# Designing a minibinder against an acyl-CoA thioesterase

The target is an acyl-CoA thioesterase from an Acidobacteriota bacterium.

Target sequence, possibly a single domain: MGIAWHGEYLAWFEVGRTDLLRGCGCTYRELEAQGLRLPVIEVQARFLRPALYDDVLEILTRLGSLGGARVSFEYAVHRPGTEGPLATGSTSHAAVDLEGRPRRIPDELRRRLA

Starting binder: MILRWRTVIEFDGIRMIIEIEVEVPDGEVDPEQVAETLMEYIDPGRPVTVVEFDPEELRLVFEVETDDGIETYVATAQQ

Predicted structure:
Amino acid sequence: MGIAWHGEYLAWFEVGRTDLLRGCGCTYRELEAQGLRLPVIEVQARFLRPALYDDVLEILTRLGSLGGARVSFEYAVHRPGTEGPLATGSTSHAAVDLEGRPRRIPDELRRRLA
Amino acid sequence: MILRWRTVIEFDGIRMIIEIEVEVPDGEVDPEQVAETLMEYIDPGRPVTVVEFDPEELRLVFEVETDDGIETYVATAQQ
């Protein structure tokens, strides 16, 4: 098998949004300590050109939408030195407490992401 | 022309929409190529069987044998 499949892209997306949150002064560990989890509820991916397992790739991540209890992120996967992305995608997340019940995204997190 | 094919899969309770772009130079869709390409992103290395293709609706149904039985995928396209 010579090309990356959806499981690898999901891991790459996770790295991208973890880095984005850290850049905003947040970590998943800190959010969990405050009783918040952001599970993924839907993923979209458009595969434009195949990525090889050994490719050196760049994952660009940005905030998509931010609602009261939902947040999304957008992704582009690039191979440096080539024109255009190899893949694009998005993830949608629900805000839940530690028991998995819906909750509102805290105002401080909203301010840091905005 | 380029056709954009999409299918929906479920992975660990997460709904995932998978989309590919396929060039169709003389307007003839190769449904087995489309199904094989989609499957490389879903679960690579598994043989596919095209069981239905509607060229007017641009709708494709293919089957894959898995450890848990036969999985059926529906893919549709738009330009």

All structures here are predicted, and every outcome comes from a computed assessment of the interface rather than a measurement.

## The paired strands and the neighbouring helix

The first trial puts arginine in place of Ile14, on the binder's second strand, where isoleucine touches target Val40 and Glu42. Gain, loss, or wash?

A predicted wash, so the starting design remains the parent, the best design so far. Arg14 keeps only the contact with target Val40 and forms no salt bridge to the nearby glutamate.

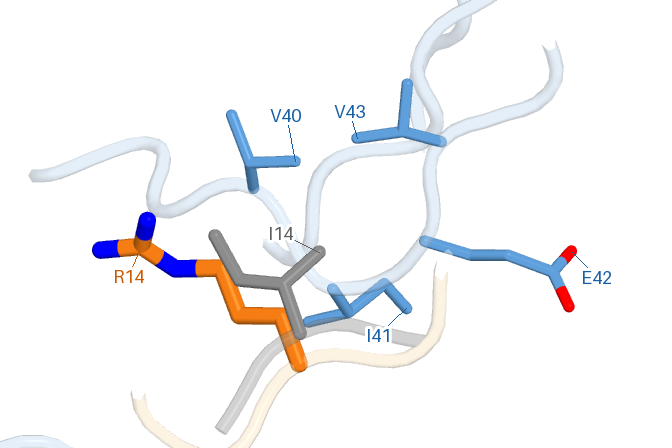
Arginine (orange) in place of binder Ile14 (gray), with target Val40 to Val43 (blue). The close-ups each come from a single predicted structure, whose polar contacts are dashed; the description keeps to bonds found in a majority of the models.

Glu40, on the binder's first helix, grazes target Met1, Ile3 and Trp5. How does aspartate in its place affect binding?

Predicted binding is essentially unaltered, and the parent stays. Asp40 rests against target Ile3. Shortening a peripheral side chain while keeping its charge probably changes little.

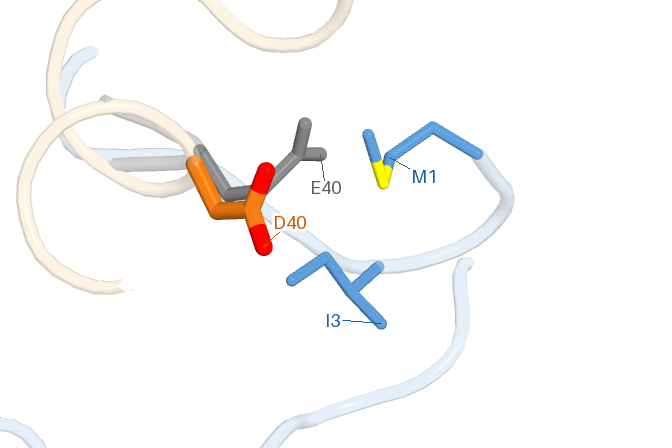
Aspartate in place of binder Glu40, with target Met1 and Ile3.

On the second strand, binder Ile18 touches target Phe47, and binder Glu21 touches target Leu48. Would you expect threonine in place of Ile18, with phenylalanine in place of Glu21, to help?

No, the pair is predicted to hinder binding severely. The binder cannot be placed reliably, so there are no contacts to explain the loss or separate the substitutions.

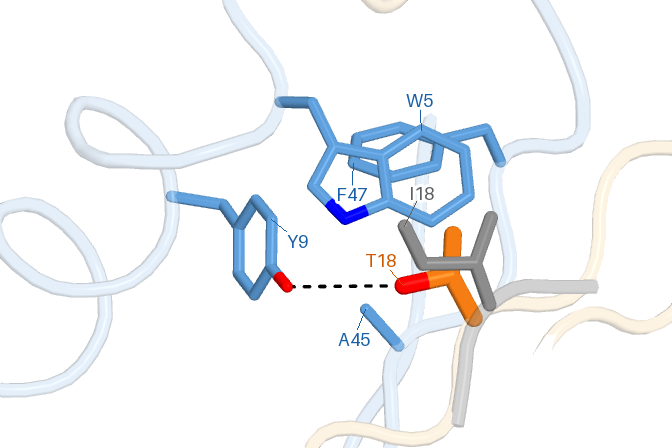
Threonine in place of binder Ile18, with target Trp5, Tyr9, Ala45 and Phe47.

Now take alanine in place of Glu21, which lies against target Leu48. Is that a gain, a loss, or a wash?

A predicted loss. Ala21 makes a backbone hydrogen bond with target Phe47 but leaves target Leu48. The new bond apparently cannot replace glutamate's reach or charge.

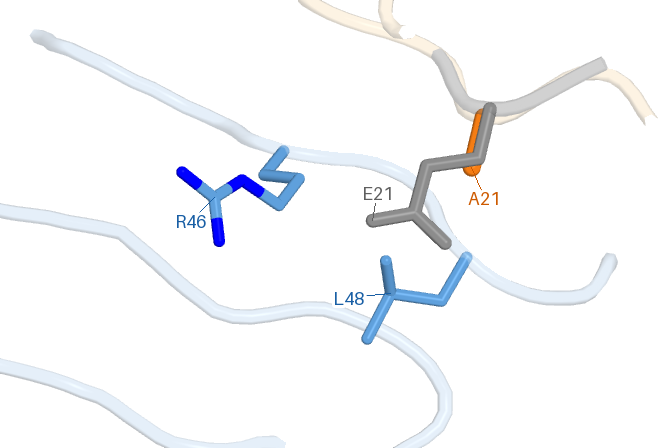
Alanine in place of binder Glu21, with target Arg46 and Leu48.

What is the effect of alanine in place of Ile14, the residue resting on target Val40 and Glu42?

Favourable: predicted binding improves, and this design becomes the parent. Ala14 touches target Ile41, with which binder Arg15 gains a backbone hydrogen bond. A small side chain may let the binder and target strands settle closer together.

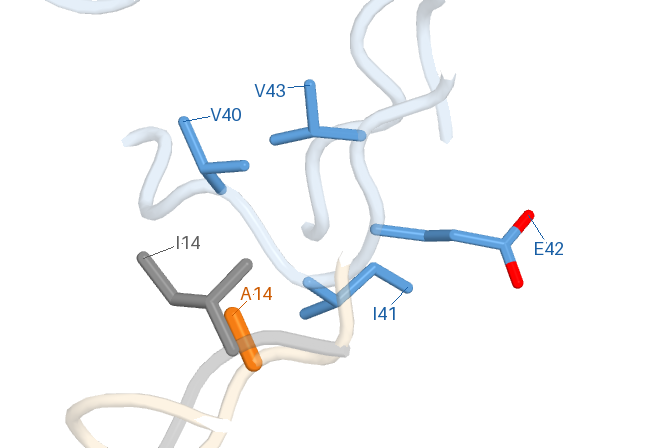
Alanine in place of binder Ile14, with target Val40 to Val43.

## Around target His6 and Phe47

Binder Tyr41, on the first helix, leans on target Phe47 and hydrogen-bonds through its backbone to target His6. Does phenylalanine in its place win, lose, or draw?

It loses heavily in the prediction. Phe41 keeps those interactions, although binder Ile18 loses a contact with target His6. Only a hydroxyl has been removed, so that group seems important, but the contacts do not show why.

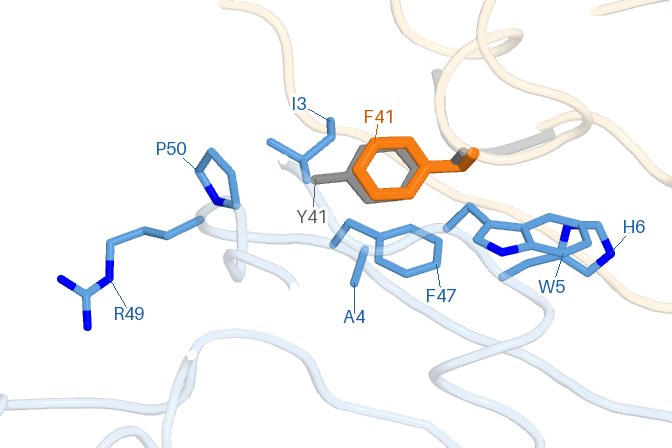
Phenylalanine in place of binder Tyr41, with target residues including Ile3, His6 and Phe47.

On the second strand, binder Met16 nestles against target His6, Leu10 and Val43, while binder Ile20 only brushes target Phe47. How would you characterise threonine in place of Met16 together with leucine in place of Ile20?

Strongly unfavourable for predicted binding. Leu20 meets target Phe47, but Thr16 reaches only target Val43. Binder Ile9, Phe11 and Glu21 also lose target His6, Leu10 and Leu48, respectively. A short polar residue probably cannot fill methionine's space, though neither substitution is tested alone.

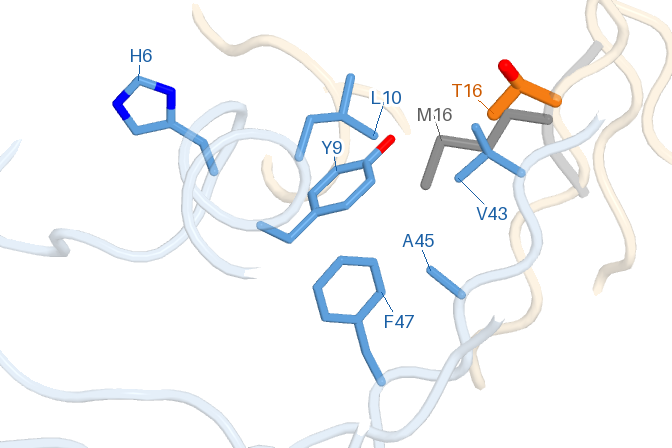
Threonine in place of binder Met16, with target residues including His6, Leu10 and Val43.

Should lysine in place of Glu21, beside target Leu48, help the binder engage?

No, modelled engagement is far poorer. Lys21 merely skims target Phe47, binder Ile18 loses target His6, and binder Arg6 comes close to target Arg46. Reversing the charge plausibly crowds this region with positive groups.

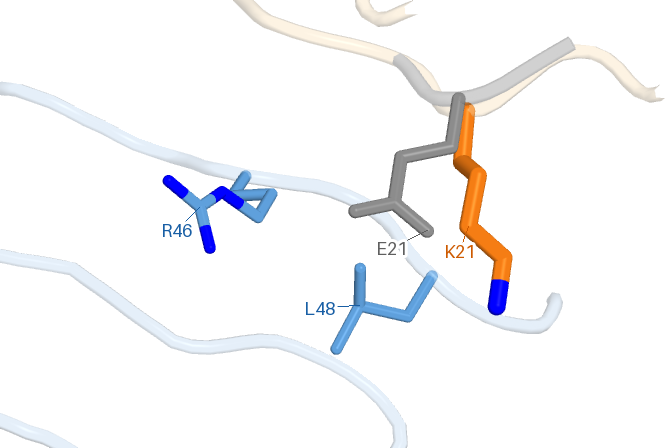
Lysine in place of binder Glu21, with target Arg46 and Leu48.

Binder Ile9, on the first strand, touches target His6, while binder Glu57 sits in a loop with no lasting target contact. Phenylalanine in place of Ile9, plus arginine in place of Glu57: gain, loss, or wash?

A predicted gain, and both join Ala14 in the new parent. Phe9 still touches target His6, and Arg57 stays out of contact. Binder Phe11 gains target His6 as binder Ile18 loses it, and binder Ile17 and Ile20 pick up target Glu42 and Phe47, respectively. An aromatic ring may suit the histidine, but the credit belongs to the pair.

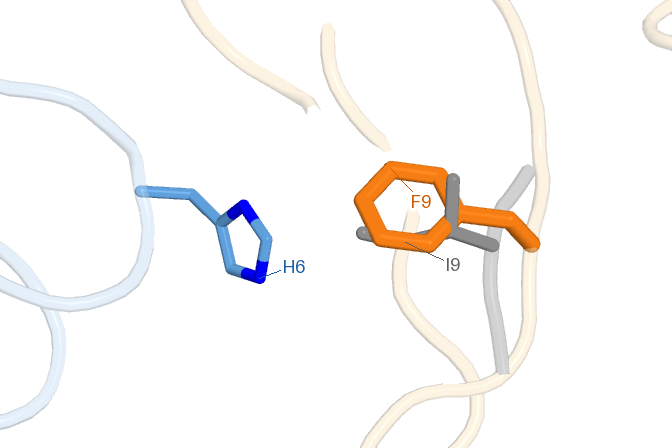
Phenylalanine in place of binder Ile9, with target His6.

Binder Ile18 rests on target Phe47, and binder Glu40 lightly touches target Ile3 and Trp5. What happens with valine in place of Ile18 and arginine in place of Glu40?

Predicted binding suffers greatly, and the binder shifts. Val18 touches target Trp5 and Phe47, while Arg40 finds no steady partner. Binder Met16 gains target Trp5 and binder Tyr41 gains target Pro50. However, binder Phe9 and Phe11 leave the target helix carrying His6 and Leu10, which probably outweighs those additions.

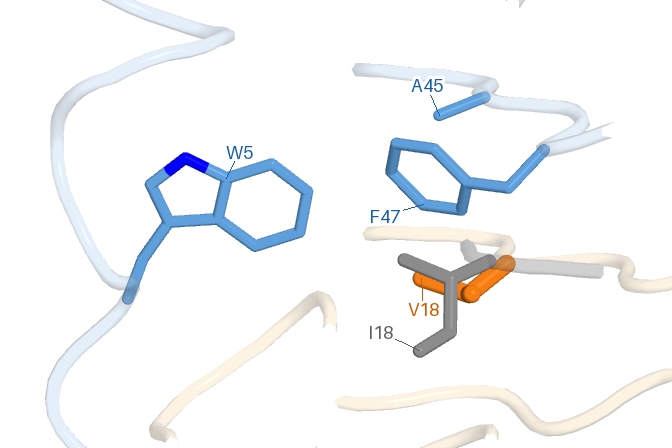
Valine in place of binder Ile18, with target Trp5, Ala45 and Phe47.

Would valine in place of Ile18, against target Phe47, help on its own?

No, it is expected to hinder engagement. Val18 keeps that contact, but with one carbon fewer may fill the space less well. The milder loss suggests that Arg40 adds to the damage in the previous trial.

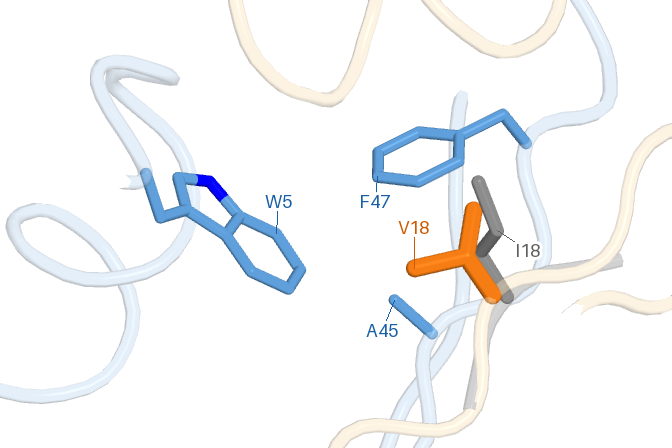
Valine in place of binder Ile18, with target Trp5, Ala45 and Phe47.

The next trial pairs valine in place of Ile18, at target Phe47, with arginine in place of Glu28, a loop residue without a steady target partner. Better, worse, or level?

Worse, by prediction. Val18 still meets target Phe47, Arg28 stays out of contact, and binder Phe11 loses target His6. The outcome resembles valine alone, so the loop charge seems to offer no rescue.

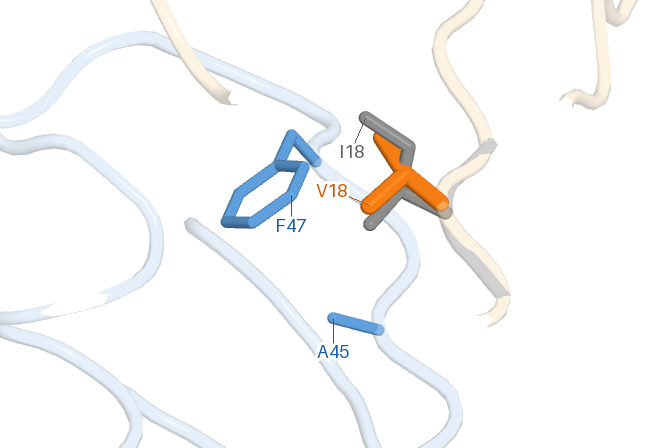
Valine in place of binder Ile18, with target Ala45 and Phe47.

## The edges of the interface and the surface beyond

Binder Glu10, on the first strand, has no stable target contact. What does methionine in its place do to binding?

The computed effect is neutral, and the parent stays. Met10 makes no stable contact either. Strand side chains alternate direction, so it probably points away from the face used by binder Phe9 and Phe11.

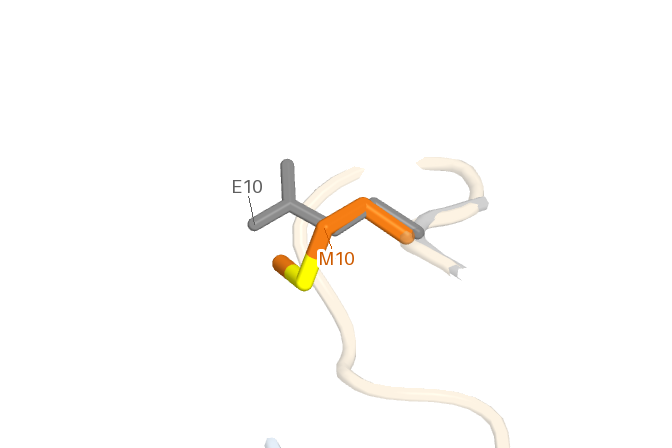
Methionine in place of binder Glu10, with no target residue near enough to draw.

Binder Ala14 touches target Val40 and Ile41. Binder Arg15 forms a salt bridge with target Glu42 and backbone hydrogen bonds with target Ile41 and Val43. Would valine in place of Ala14, with proline in place of Arg15, help?

No, predicted engagement seems unaffected, and the parent is kept. Val14 touches target Ile41 and Glu42, while binder Phe11 loses target His6. Pro15 rests on target Glu42 and keeps the bond to target Val43. Lacking a charge and a backbone NH, it gives up the salt bridge and the other bond, which may be dispensable or offset by new packing.

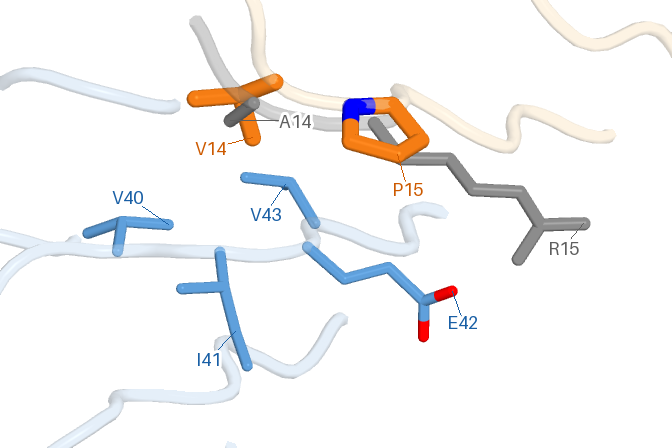
Valine and proline in place of binder Ala14 and Arg15, with target Val40 to Val43.

Binder Ala77 lies on the fifth strand, without steady target contact. Is arginine in its place a gain, a loss, or a wash?

A predicted loss. Arg77 also lacks a target partner, so the contacts leave this unexplained.

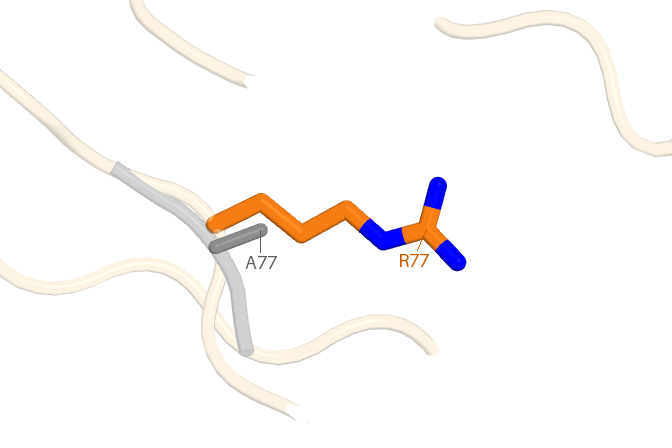
Arginine in place of binder Ala77, with no target residue near enough to draw.

Binder Arg4, on the first strand, lies against the like-charged target Arg46, and binder Glu21 touches target Leu48. How do alanine in place of Arg4 and lysine in place of Glu21 affect binding?

Unfavourably: modelled binding suffers. Ala4 loses contact, while Lys21 touches target Leu48 but sits near target Arg46, perhaps trading one repulsion for another. Target His6 also loses its packing with binder Met16 and its hydrogen bonds with binder Tyr41. The effect of Ala4 alone remains unknown.

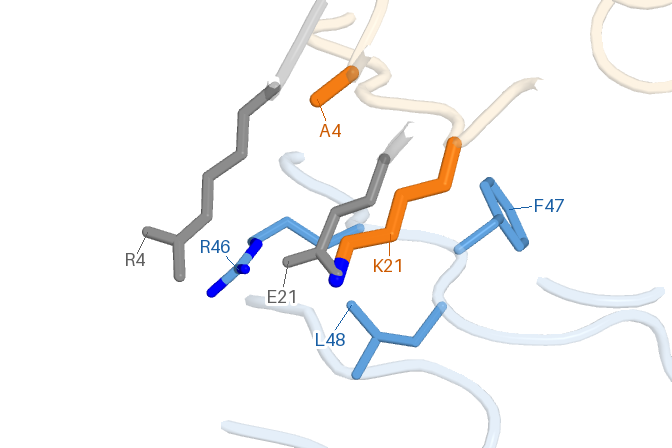
Alanine and lysine in place of binder Arg4 and Glu21, with target Arg46, Phe47 and Leu48.

Binder Glu71, on the fifth strand, has no persistent target contact. Would you expect valine in its place to help?

No, it is predicted to hinder engagement. Val71 stays out of contact, yet binder Met16, Glu21 and Tyr41 lose target His6, Leu48 and Ile3, respectively. This suggests an indirect change in how the binder sits.

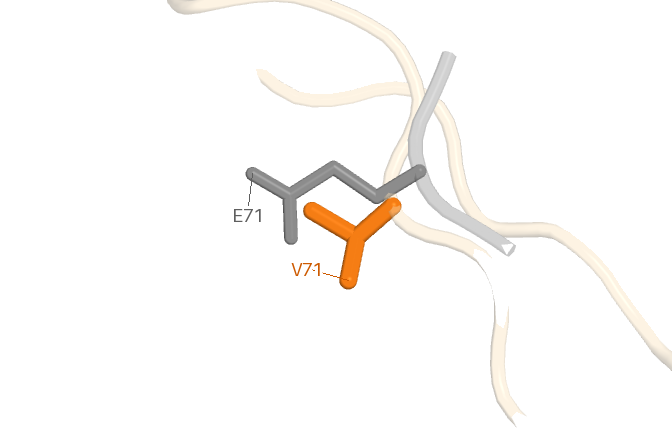
Valine in place of binder Glu71, with the old binder laid onto the new pose and no target residue near enough to draw.

## What this target wants

The best design overall carries alanine in place of Ile14, phenylalanine in place of Ile9 and arginine in place of Glu57. Its interface is confidently modelled, and it is predicted to bind better than the start.

Final binder: MILRWRTVFEFDGARMIIEIEVEVPDGEVDPEQVAETLMEYIDPGRPVTVVEFDPERLRLVFEVETDDGIETYVATAQQ

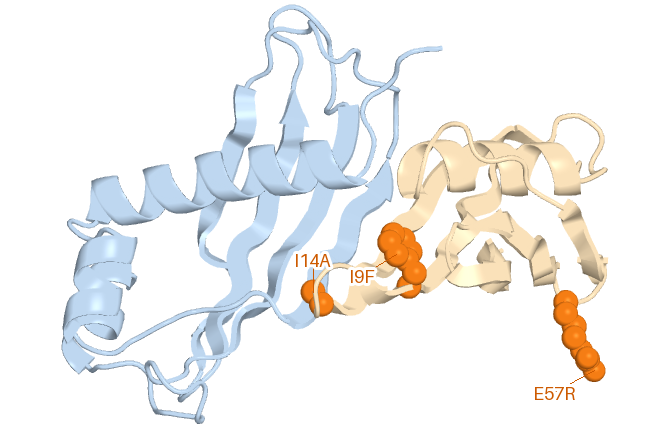
The final complex, with the target pale blue, the binder pale orange and side chains that differ from the start as orange spheres.

The predictions favour a binder strand whose positions 15, 17 and 19 pair, backbone to backbone, with the target stretch from Ile41 to Phe47. Along the binder strand, they prefer small alanine to isoleucine at 14, the fuller isoleucine to valine at 18, and glutamate to alanine or lysine at 21. Binder Glu19 forms a salt bridge with target Arg46, though no trial varies it.

Against the target helix bearing His6 and Leu10, the favoured binder presents aromatic Phe9 and Phe11 and the long, nonpolar Met16, although their individual contributions are not isolated. Binder Tyr41 links target Ile3, His6 and Phe47, and is predicted to do much better with its hydroxyl.

The predictions argue against trimming the central hydrophobic side chains, placing positive charge at binder position 21 and probably 40, or assuming that positions without target contact, such as binder 71 and 77, are free to change.